# Fitting a nanobody to an Actinoplanes SH3 domain-containing protein

The site on this SH3 domain-containing protein from Actinoplanes poses a problem of mixed chemistry. Its strands and loops present aromatic rings, aliphatic groups, acidic side chains and backbone. A binder has to cover nonpolar surface while offering partners to the polar groups it cuts off from water.

Target sequence: MRARTGAALAAITLATGGLVATTASPAAASCSHAHSFLDGYIGFISGTDAALRVGPHHTGTACRIVDRAYYGDAAQYHCYTSGSTYNGWSTWTWVYVPSLNKSGWVNDALLYGRGAVEEC

Starting nanobody (VHH): QVQLQESGGGLVQPGGSLRLSCTASESSSNILANGWYRQISGKERELVARINVIRGSADYSDSVKGRFTITRDNTKNTVYLQMNSLKRGDTAVYYCNAFVLVGYRAEEIWGQGTQVTVSS

Modelled complex:
Amino acid sequence: MRARTGAALAAITLATGGLVATTASPAAASCSHAHSFLDGYIGFISGTDAALRVGPHHTGTACRIVDRAYYGDAAQYHCYTSGSTYNGWSTWTWVYVPSLNKSGWVNDALLYGRGAVEEC
Amino acid sequence: QVQLQESGGGLVQPGGSLRLSCTASESSSNILANGWYRQISGKERELVARINVIRGSADYSDSVKGRFTITRDNTKNTVYLQMNSLKRGDTAVYYCNAFVLVGYRAEEIWGQGTQVTVSS
């Protein structure tokens, strides 16, 4: 009764470890951060370059980079929140960058005026 | 396009005070940031003070901290540098600058400078 049938059934039983569909990864949750248009100030990228990220973290749970903006690129600041620390700054601003037509989280160390003044 | 005009320089004795002014020729809504720099004879231009237009906070070089104050009057398109307790080492040509929004870029512009001489 062996190899023949047992292998197939065993595979099925292990497939029920489909509860391993291990559910929404913490990484996805930590990079999904609420934001709203609370500020409206037009500032600019003051660092050499800046990653726009899907969430306010560059280390630990490093959130995916959507695009990059460069020194002098205008940025509309929306609101800020806490995130990973970069160059002594643990606040991040959700910005819209018109030259890219994209939005993302940028560490406040890279934004003129250290980003938005309104907390998300 | 935007032009900056400095005024208020001159001759002053050590311990004296001066107030520099820098007025922009056009719309204040396009000015994102202001600063004061100086060039001491034989040296490179150096930051003296800058003001964050969004938060109203200011940064100062260590050599002027506690003696100089930068402020901005948005209704007059004017930034000021109040210089107190002046020292012979403060003798320099003082330049204001601005970052001006042009399209999707912040462009840096400079005034022609105003001489400050601290001498007894």

Every structure here is computed, and every binding outcome is inferred from those models without any measurement. Numbering is sequential along each chain and follows no antibody scheme. Each mutant is made from, and compared with, the parent, meaning the best design so far.

## I54V/R105L

The binder's Ile54, in CDR2, rests against target Tyr41. Its Arg105, in CDR3, forms a salt bridge with the target's Asp73, hydrogen-bonds to the Tyr71 backbone and touches Gly72. What happens with valine and leucine in their places?

Predicted binding is greatly reduced, and the parent stays. No reliable binding arrangement emerges, so there are no new contacts to inspect. Leucine's inability to make arginine's polar interactions is a plausible cause, though the mutations are not separated here.

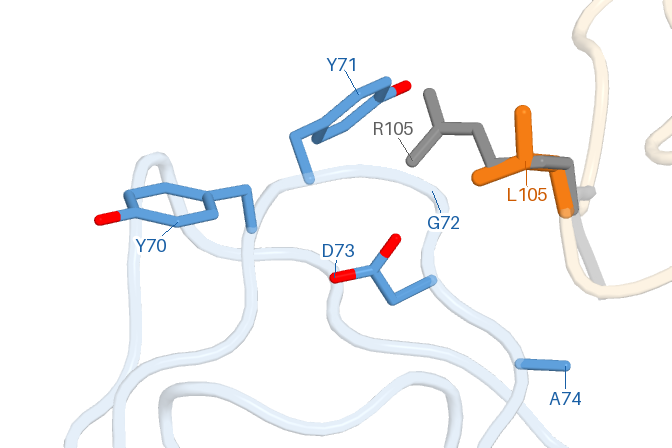
R105L beside target residues Tyr70 to Ala74, with the old side chain gray, the new one orange and the target blue. Throughout, dashed lines are the polar contacts of just the one model drawn; some don't hold up in repeat predictions, and the text doesn't count them.

## F99K

Phe99, in the binder's CDR3, lies against target Phe44 and Tyr71. How does lysine fare there?

The mutant ranks far lower and is set aside, with no convincing placement on the target. Lysine probably both removes ring packing and brings a charge to a surface where shedding its water is costly.

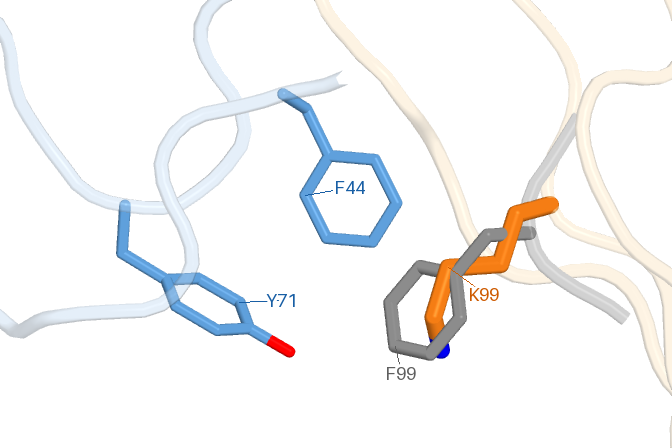
F99K with target Phe44 and Tyr71.

## A33E

The binder's Ala33, in CDR1, touches target Tyr112. What does the longer, acidic glutamate do?

Computed binding goes up, and this mutant becomes the parent. Glu33 keeps the contact with target Tyr112 and adds a hydrogen bond to it, while binder Asn52 gains hydrogen bonds to target Tyr41 and Tyr112. These links appear to outweigh the losses: binder Leu32 leaves target Ile42, and binder Ile51 gives up its backbone bond to Tyr112.

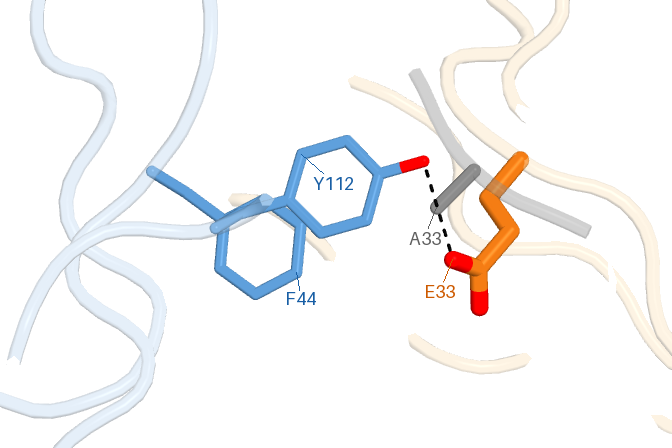
A33E with target Phe44 and Tyr112.

## N52R/Y104R

Binder Asn52, in CDR2, touches and hydrogen-bonds to target Tyr41 and Tyr112. Binder Tyr104, in CDR3, pairs its backbone with the target's Ala74 and leans on Pro98 and Ser99. What if both become arginine?

The pair comes out far behind in the prediction and is dropped. The modelled complex is too uncertain to read. Arginine might crowd the target's tyrosines, replace the ring at 104 poorly, or both.

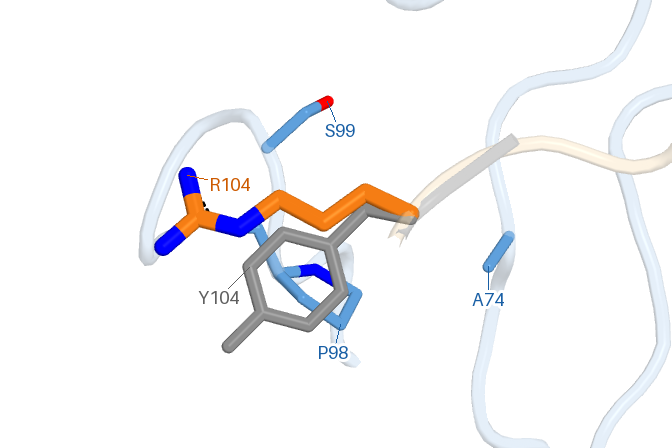
Y104R with target Ala74, Pro98 and Ser99.

## I54Q/E107I

Binder Ile54 contacts target Tyr41, whereas Glu107, in CDR3, has no lasting partner on the target. What follows from glutamine at 54 and isoleucine at 107?

Predicted binding is improved, and both mutations are carried forward. Gln54 stays against target Tyr41 and reaches Ile42, hydrogen-bonding to its backbone, while Ile107 still lacks a steady contact. The new bond is a tempting explanation, but an indirect effect of removing the charge at 107 is also possible.

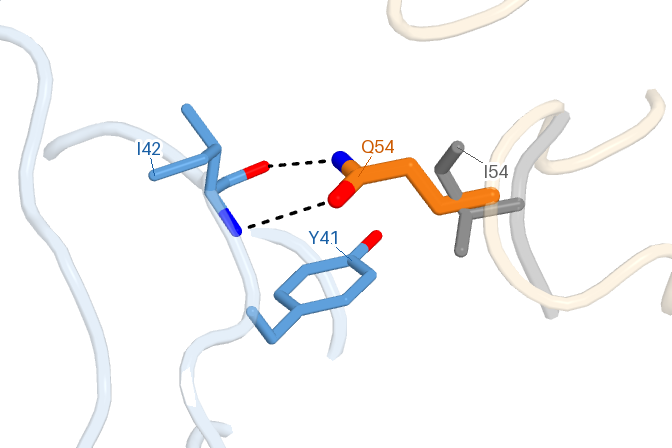
I54Q with target Tyr41 and Ile42.

## L32I/R105Y

The binder's Leu32, in CDR1, sits against target Phe44, and its Arg105 engages target Tyr71, Gly72 and Asp73. How do isoleucine and tyrosine compare?

This mutant ranks lower and is not kept. Ile32 touches target Phe44 and Tyr112, but Tyr105 merely rests on target Asp73, without the salt bridge or the bond to Tyr71. Those polar losses seem the likelier cause, although isoleucine may contribute.

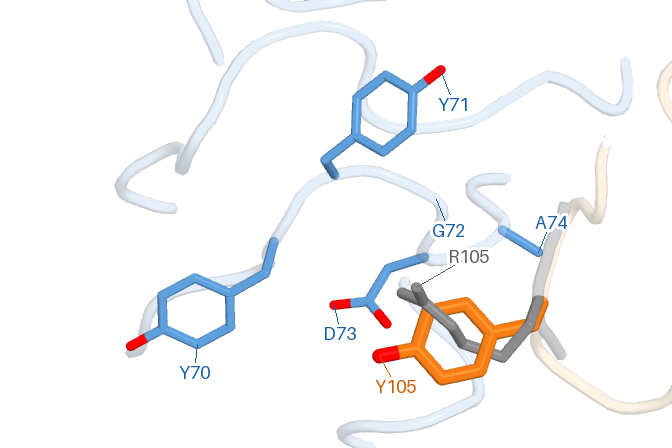
R105Y with target residues Tyr70 to Ala74.

## R105K

Binder Arg105 pairs with target Asp73 and contacts target Tyr71 and Gly72. What is the effect of lysine?

Predicted binding is about unchanged, so the parent stays. Lys105 reproduces arginine's interactions, though elsewhere binder Asn52 loses its hydrogen bond to target Tyr112. A positive charge on a long, flexible chain seems to matter more than arginine's particular shape.

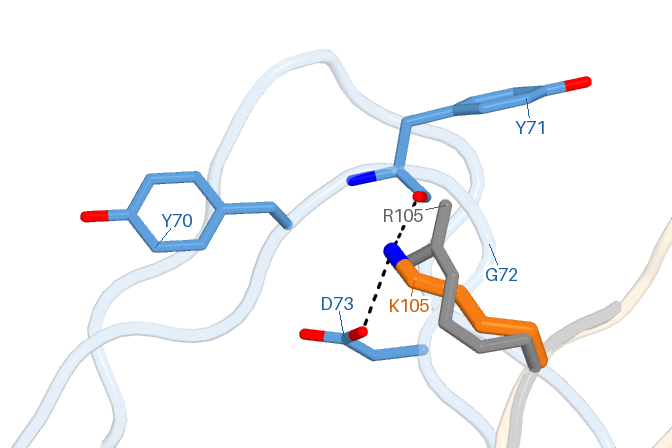
R105K with target residues Tyr70 to Asp73.

## Y104W

Binder Tyr104 covers target Pro98 and Ser99 and shares a backbone hydrogen bond with target Ala74. Does tryptophan's larger ring system make a difference?

The mutation is predicted to be neutral and is not adopted. Trp104 keeps the backbone bond and lies against target Ala74 and Pro98, leaving Ser99. It apparently trades one contact for another of similar worth.

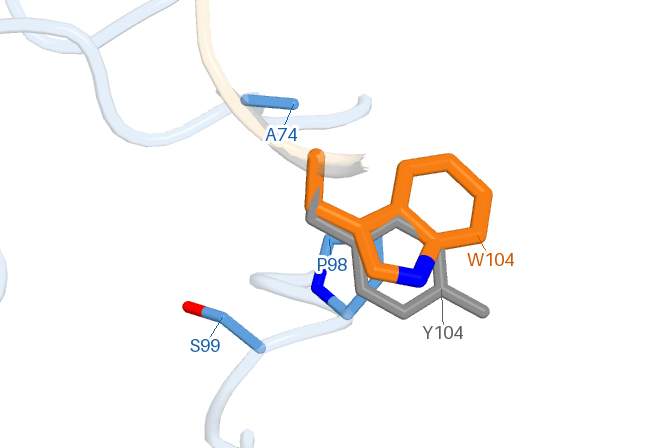
Y104W with target Ala74, Pro98 and Ser99.

## R105G

Binder Arg105 runs along target Tyr71, Gly72 and Asp73. What happens when glycine removes its side chain?

Computed binding goes down sharply, and arginine is retained. Gly105 only grazes target Gly72 and Ala74, and neighbouring binder Ala106 loses its packing against Gly72. The missing salt bridge and a more flexible backbone probably combine to loosen this part of CDR3.

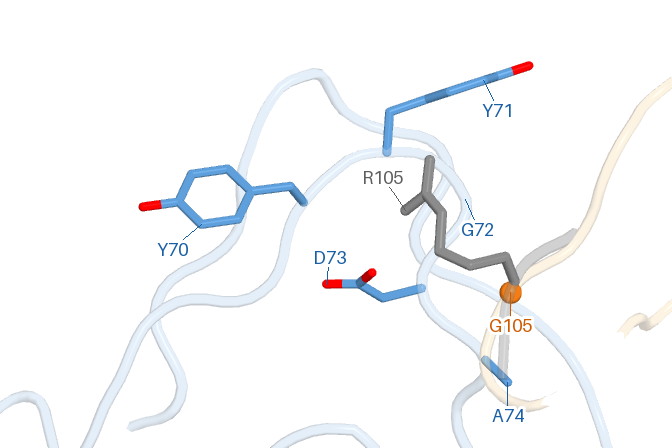
R105G with target residues Tyr70 to Ala74.

## R105L/A106G

Next to binder Arg105 and its salt bridge with target Asp73, binder Ala106 nestles against target Phe44 and Gly72, bonding backbone to backbone with the latter. Where do leucine and glycine leave the design?

It ranks far lower and is discarded, with no credible bound structure. Both mutants containing R105L behave this way, which casts suspicion on the lost charge. Neither isolates that mutation, however, and removing alanine's methyl group may also cost packing.

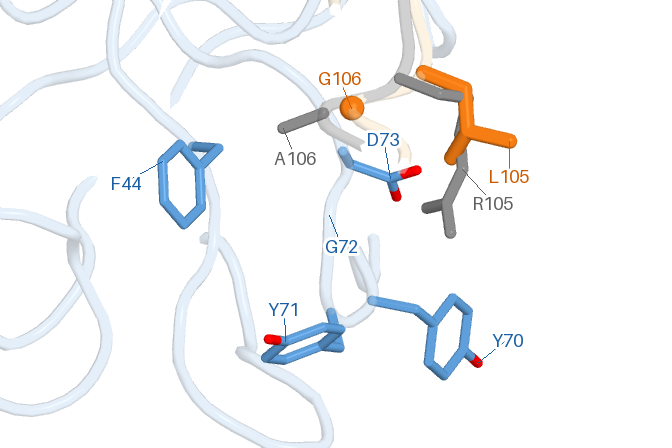
R105L/A106G with target Phe44 and Tyr70 to Asp73.

## Q54V

Binder Gln54 touches target Tyr41 and Ile42 and hydrogen-bonds to the Ile42 backbone. What does valine change?

The mutant ranks about level with the parent, which keeps glutamine. Val54 contacts only target Tyr41, so the bond to Ile42 seems to add little and may not explain the gain from I54Q/E107I. Tolerance of valine here also points to R105L as the trouble in I54V/R105L.

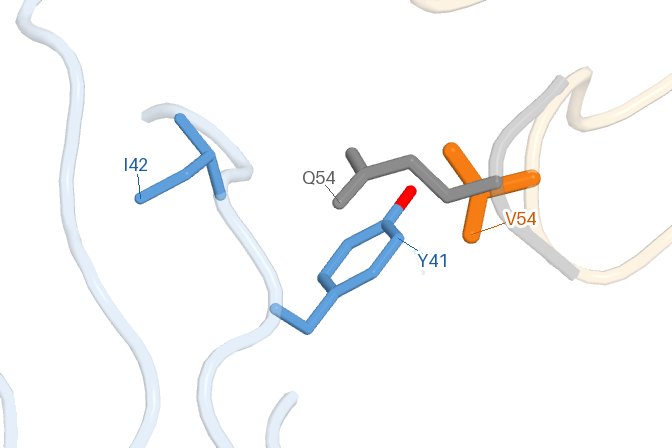
Q54V with target Tyr41 and Ile42.

## N52D

Binder Asn52 lies against target Tyr41 and hydrogen-bonds to both it and Tyr112. What comes of turning its amide into a carboxylate?

The mutation is predicted to be beneficial and joins the parent. Asp52 keeps the packing and hydrogen bond with target Tyr41 but loses the bond to Tyr112, so the contacts alone do not explain the gain. A charged acceptor may make a stronger bond to the tyrosine.

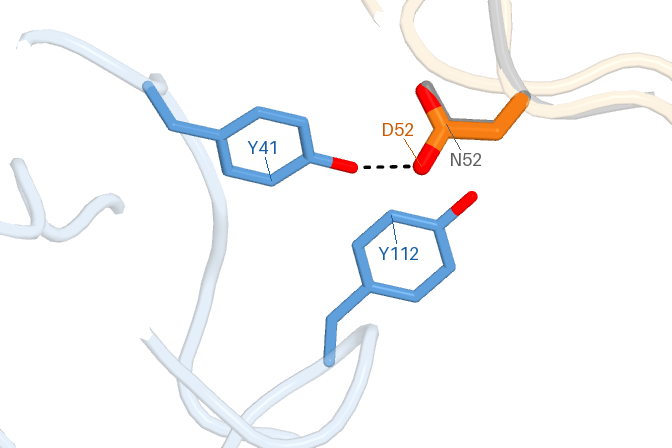
N52D with target Tyr41 and Tyr112.

## R105K alongside Asp52

In the new parent, binder Arg105 still engages target Tyr71, Gly72 and Asp73. How does lysine do in this setting?

Computed binding holds roughly steady, and arginine remains. Lys105 preserves the salt bridge, the bond to the target's Tyr71 backbone and the Gly72 contact, and also packs against Asp73. This supports the idea that either cation serves.

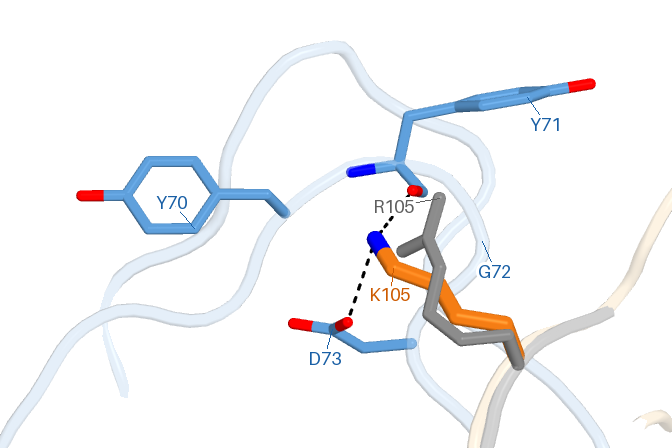
R105K with target Tyr70, Tyr71, Gly72 and Asp73.

## D52S

Binder Asp52 both touches and hydrogen-bonds to target Tyr41. What is the result with serine?

Predicted binding is reduced, so aspartate stays. Ser52 still hydrogen-bonds to target Tyr41 but no longer packs against it. A hydrogen bond alone seems insufficient to match aspartate, whose charge or extra reach probably counts.

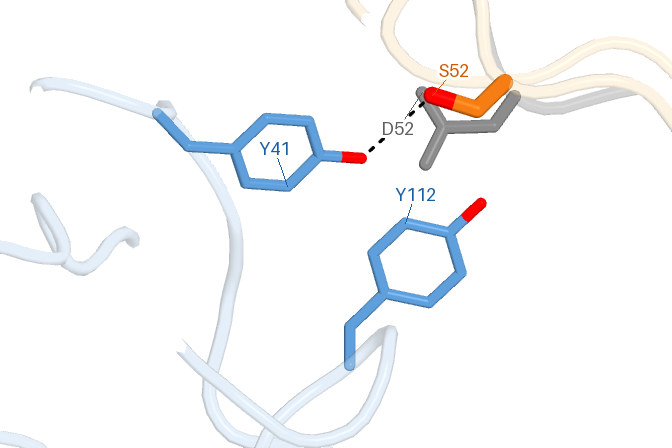
D52S with target Tyr41 and Tyr112.

## D52P/A106S

Binder Asp52 bonds to target Tyr41, while binder Ala106 meets target Phe44 and Gly72. What do proline at 52 and serine at 106 bring?

The mutant comes out behind in the prediction and is not kept. Ser106 retains alanine's contacts, but Pro52 leaves target Tyr41 and only brushes Tyr112. Binder Gln54 lets go of target Ile42, which binder Leu101 now meets, and binder Arg55 exchanges a bond to the target's Gly115 backbone for contact with Val117. Proline, whose side chain cannot hydrogen-bond, probably unsettles CDR2, though serine may share the blame.

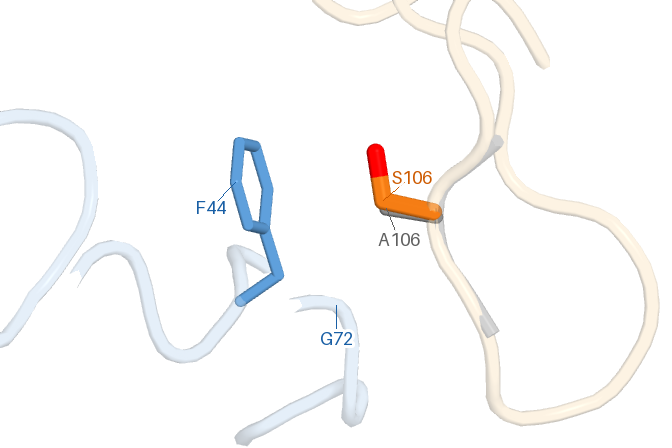
A106S with target Phe44 and Gly72.

## L32K

Binder Leu32 rests on target Phe44. How does the design respond to lysine here?

The mutation is predicted to be strongly deleterious, and leucine stays. Lys32 abandons Phe44 for target Ile42, touching it and bonding to its backbone. Binder Gln54 loses its packing on Ile42, while binder Asp52 gains contact with target Tyr112. The new interactions apparently cannot repay the lost nonpolar contact with Phe44.

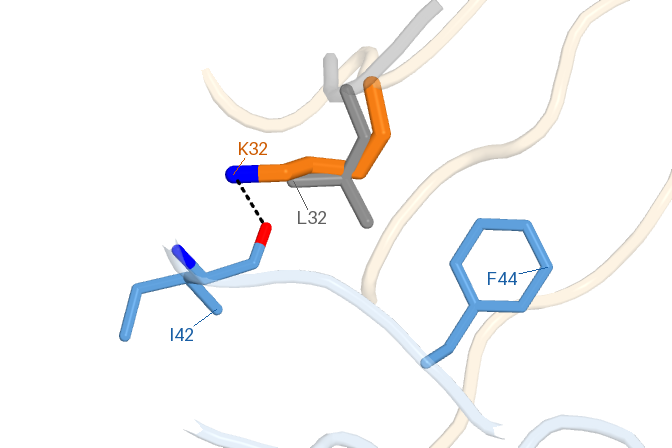
L32K with target Ile42 and Phe44.

## L101G/Y104F

Binder Leu101, in CDR3, only skims target Ile42 and Ala74, while binder Tyr104 engages target Ala74, Pro98 and Ser99. What happens with glycine and phenylalanine, respectively?

Computed binding goes down, and neither mutation is kept. Phe104 makes the same contacts as tyrosine, Gly101 has no persistent contact, and binder Asp52 picks up target Tyr112. Glycine is the likelier cause, perhaps through loop flexibility, but the pair cannot establish that.

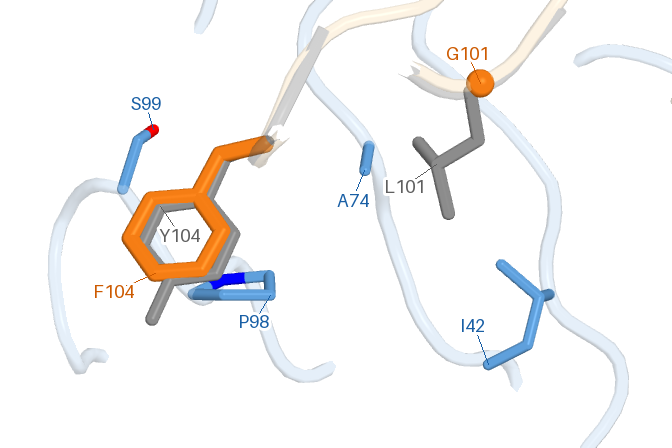
L101G/Y104F with target Ile42, Ala74, Pro98 and Ser99.

## L101A

Binder Leu101 makes glancing contact with target Ile42 and Ala74. What does shortening it to alanine do?

The mutant ranks lower, leaving the parent in place. Ala101 makes no steady contact with the target. So small a contact loss hardly explains the result, and leucine may instead support the shape of CDR3 or shield nearby surface from water.

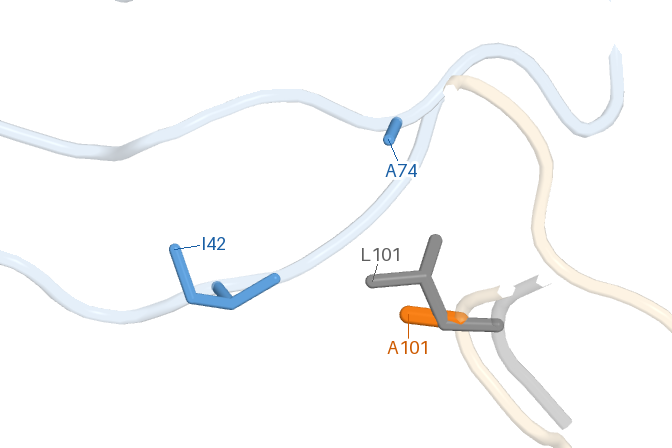
L101A with target Ile42 and Ala74.

## A33E/N52D/I54Q/E107I

The best design overall carries these four mutations. It ranks far higher than the starting nanobody, and its interface is predicted with confidence.

Final sequence: QVQLQESGGGLVQPGGSLRLSCTASESSSNILENGWYRQISGKERELVARIDVQRGSADYSDSVKGRFTITRDNTKNTVYLQMNSLKRGDTAVYYCNAFVLVGYRAIEIWGQGTQVTVSS

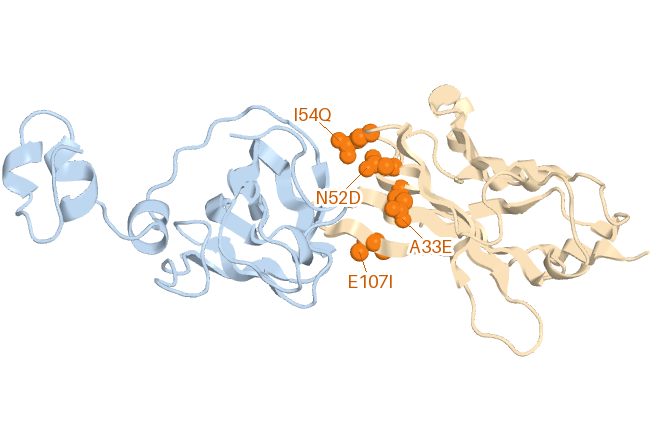
The whole final complex, with the target pale blue, the binder pale orange and the side chains that differ from the start as orange spheres.

## What this target wants from a binder

In CDR3, the predictions favor backbone pairing of binder residues 104 and 106 with target Ala74 and Gly72. Between them, position 105 does best with arginine or lysine facing target Asp73. Tyrosine or tryptophan at binder position 104 covers target Pro98.

Around target Phe44, they favor nonpolar side chains, supplied by binder Leu32, Phe99 and Ala106. Binder Leu101 is also preferred to alanine despite its sparse contacts.

At the target's tyrosines, they favor acidic hydrogen-bond acceptors: binder Glu33 for Tyr112 and binder Asp52 for Tyr41. Binder position 54 accepts glutamine or valine. Binder Arg55 forms a salt bridge with target Asp39 in the final model, but neither its contribution nor that of binder Ile107 is tested alone.

The changes to avoid, by these predictions, are lysine at binder position 32 or 99, loss of the positive charge at 105, a shortened side chain at 101, and giving up the aspartate at 52.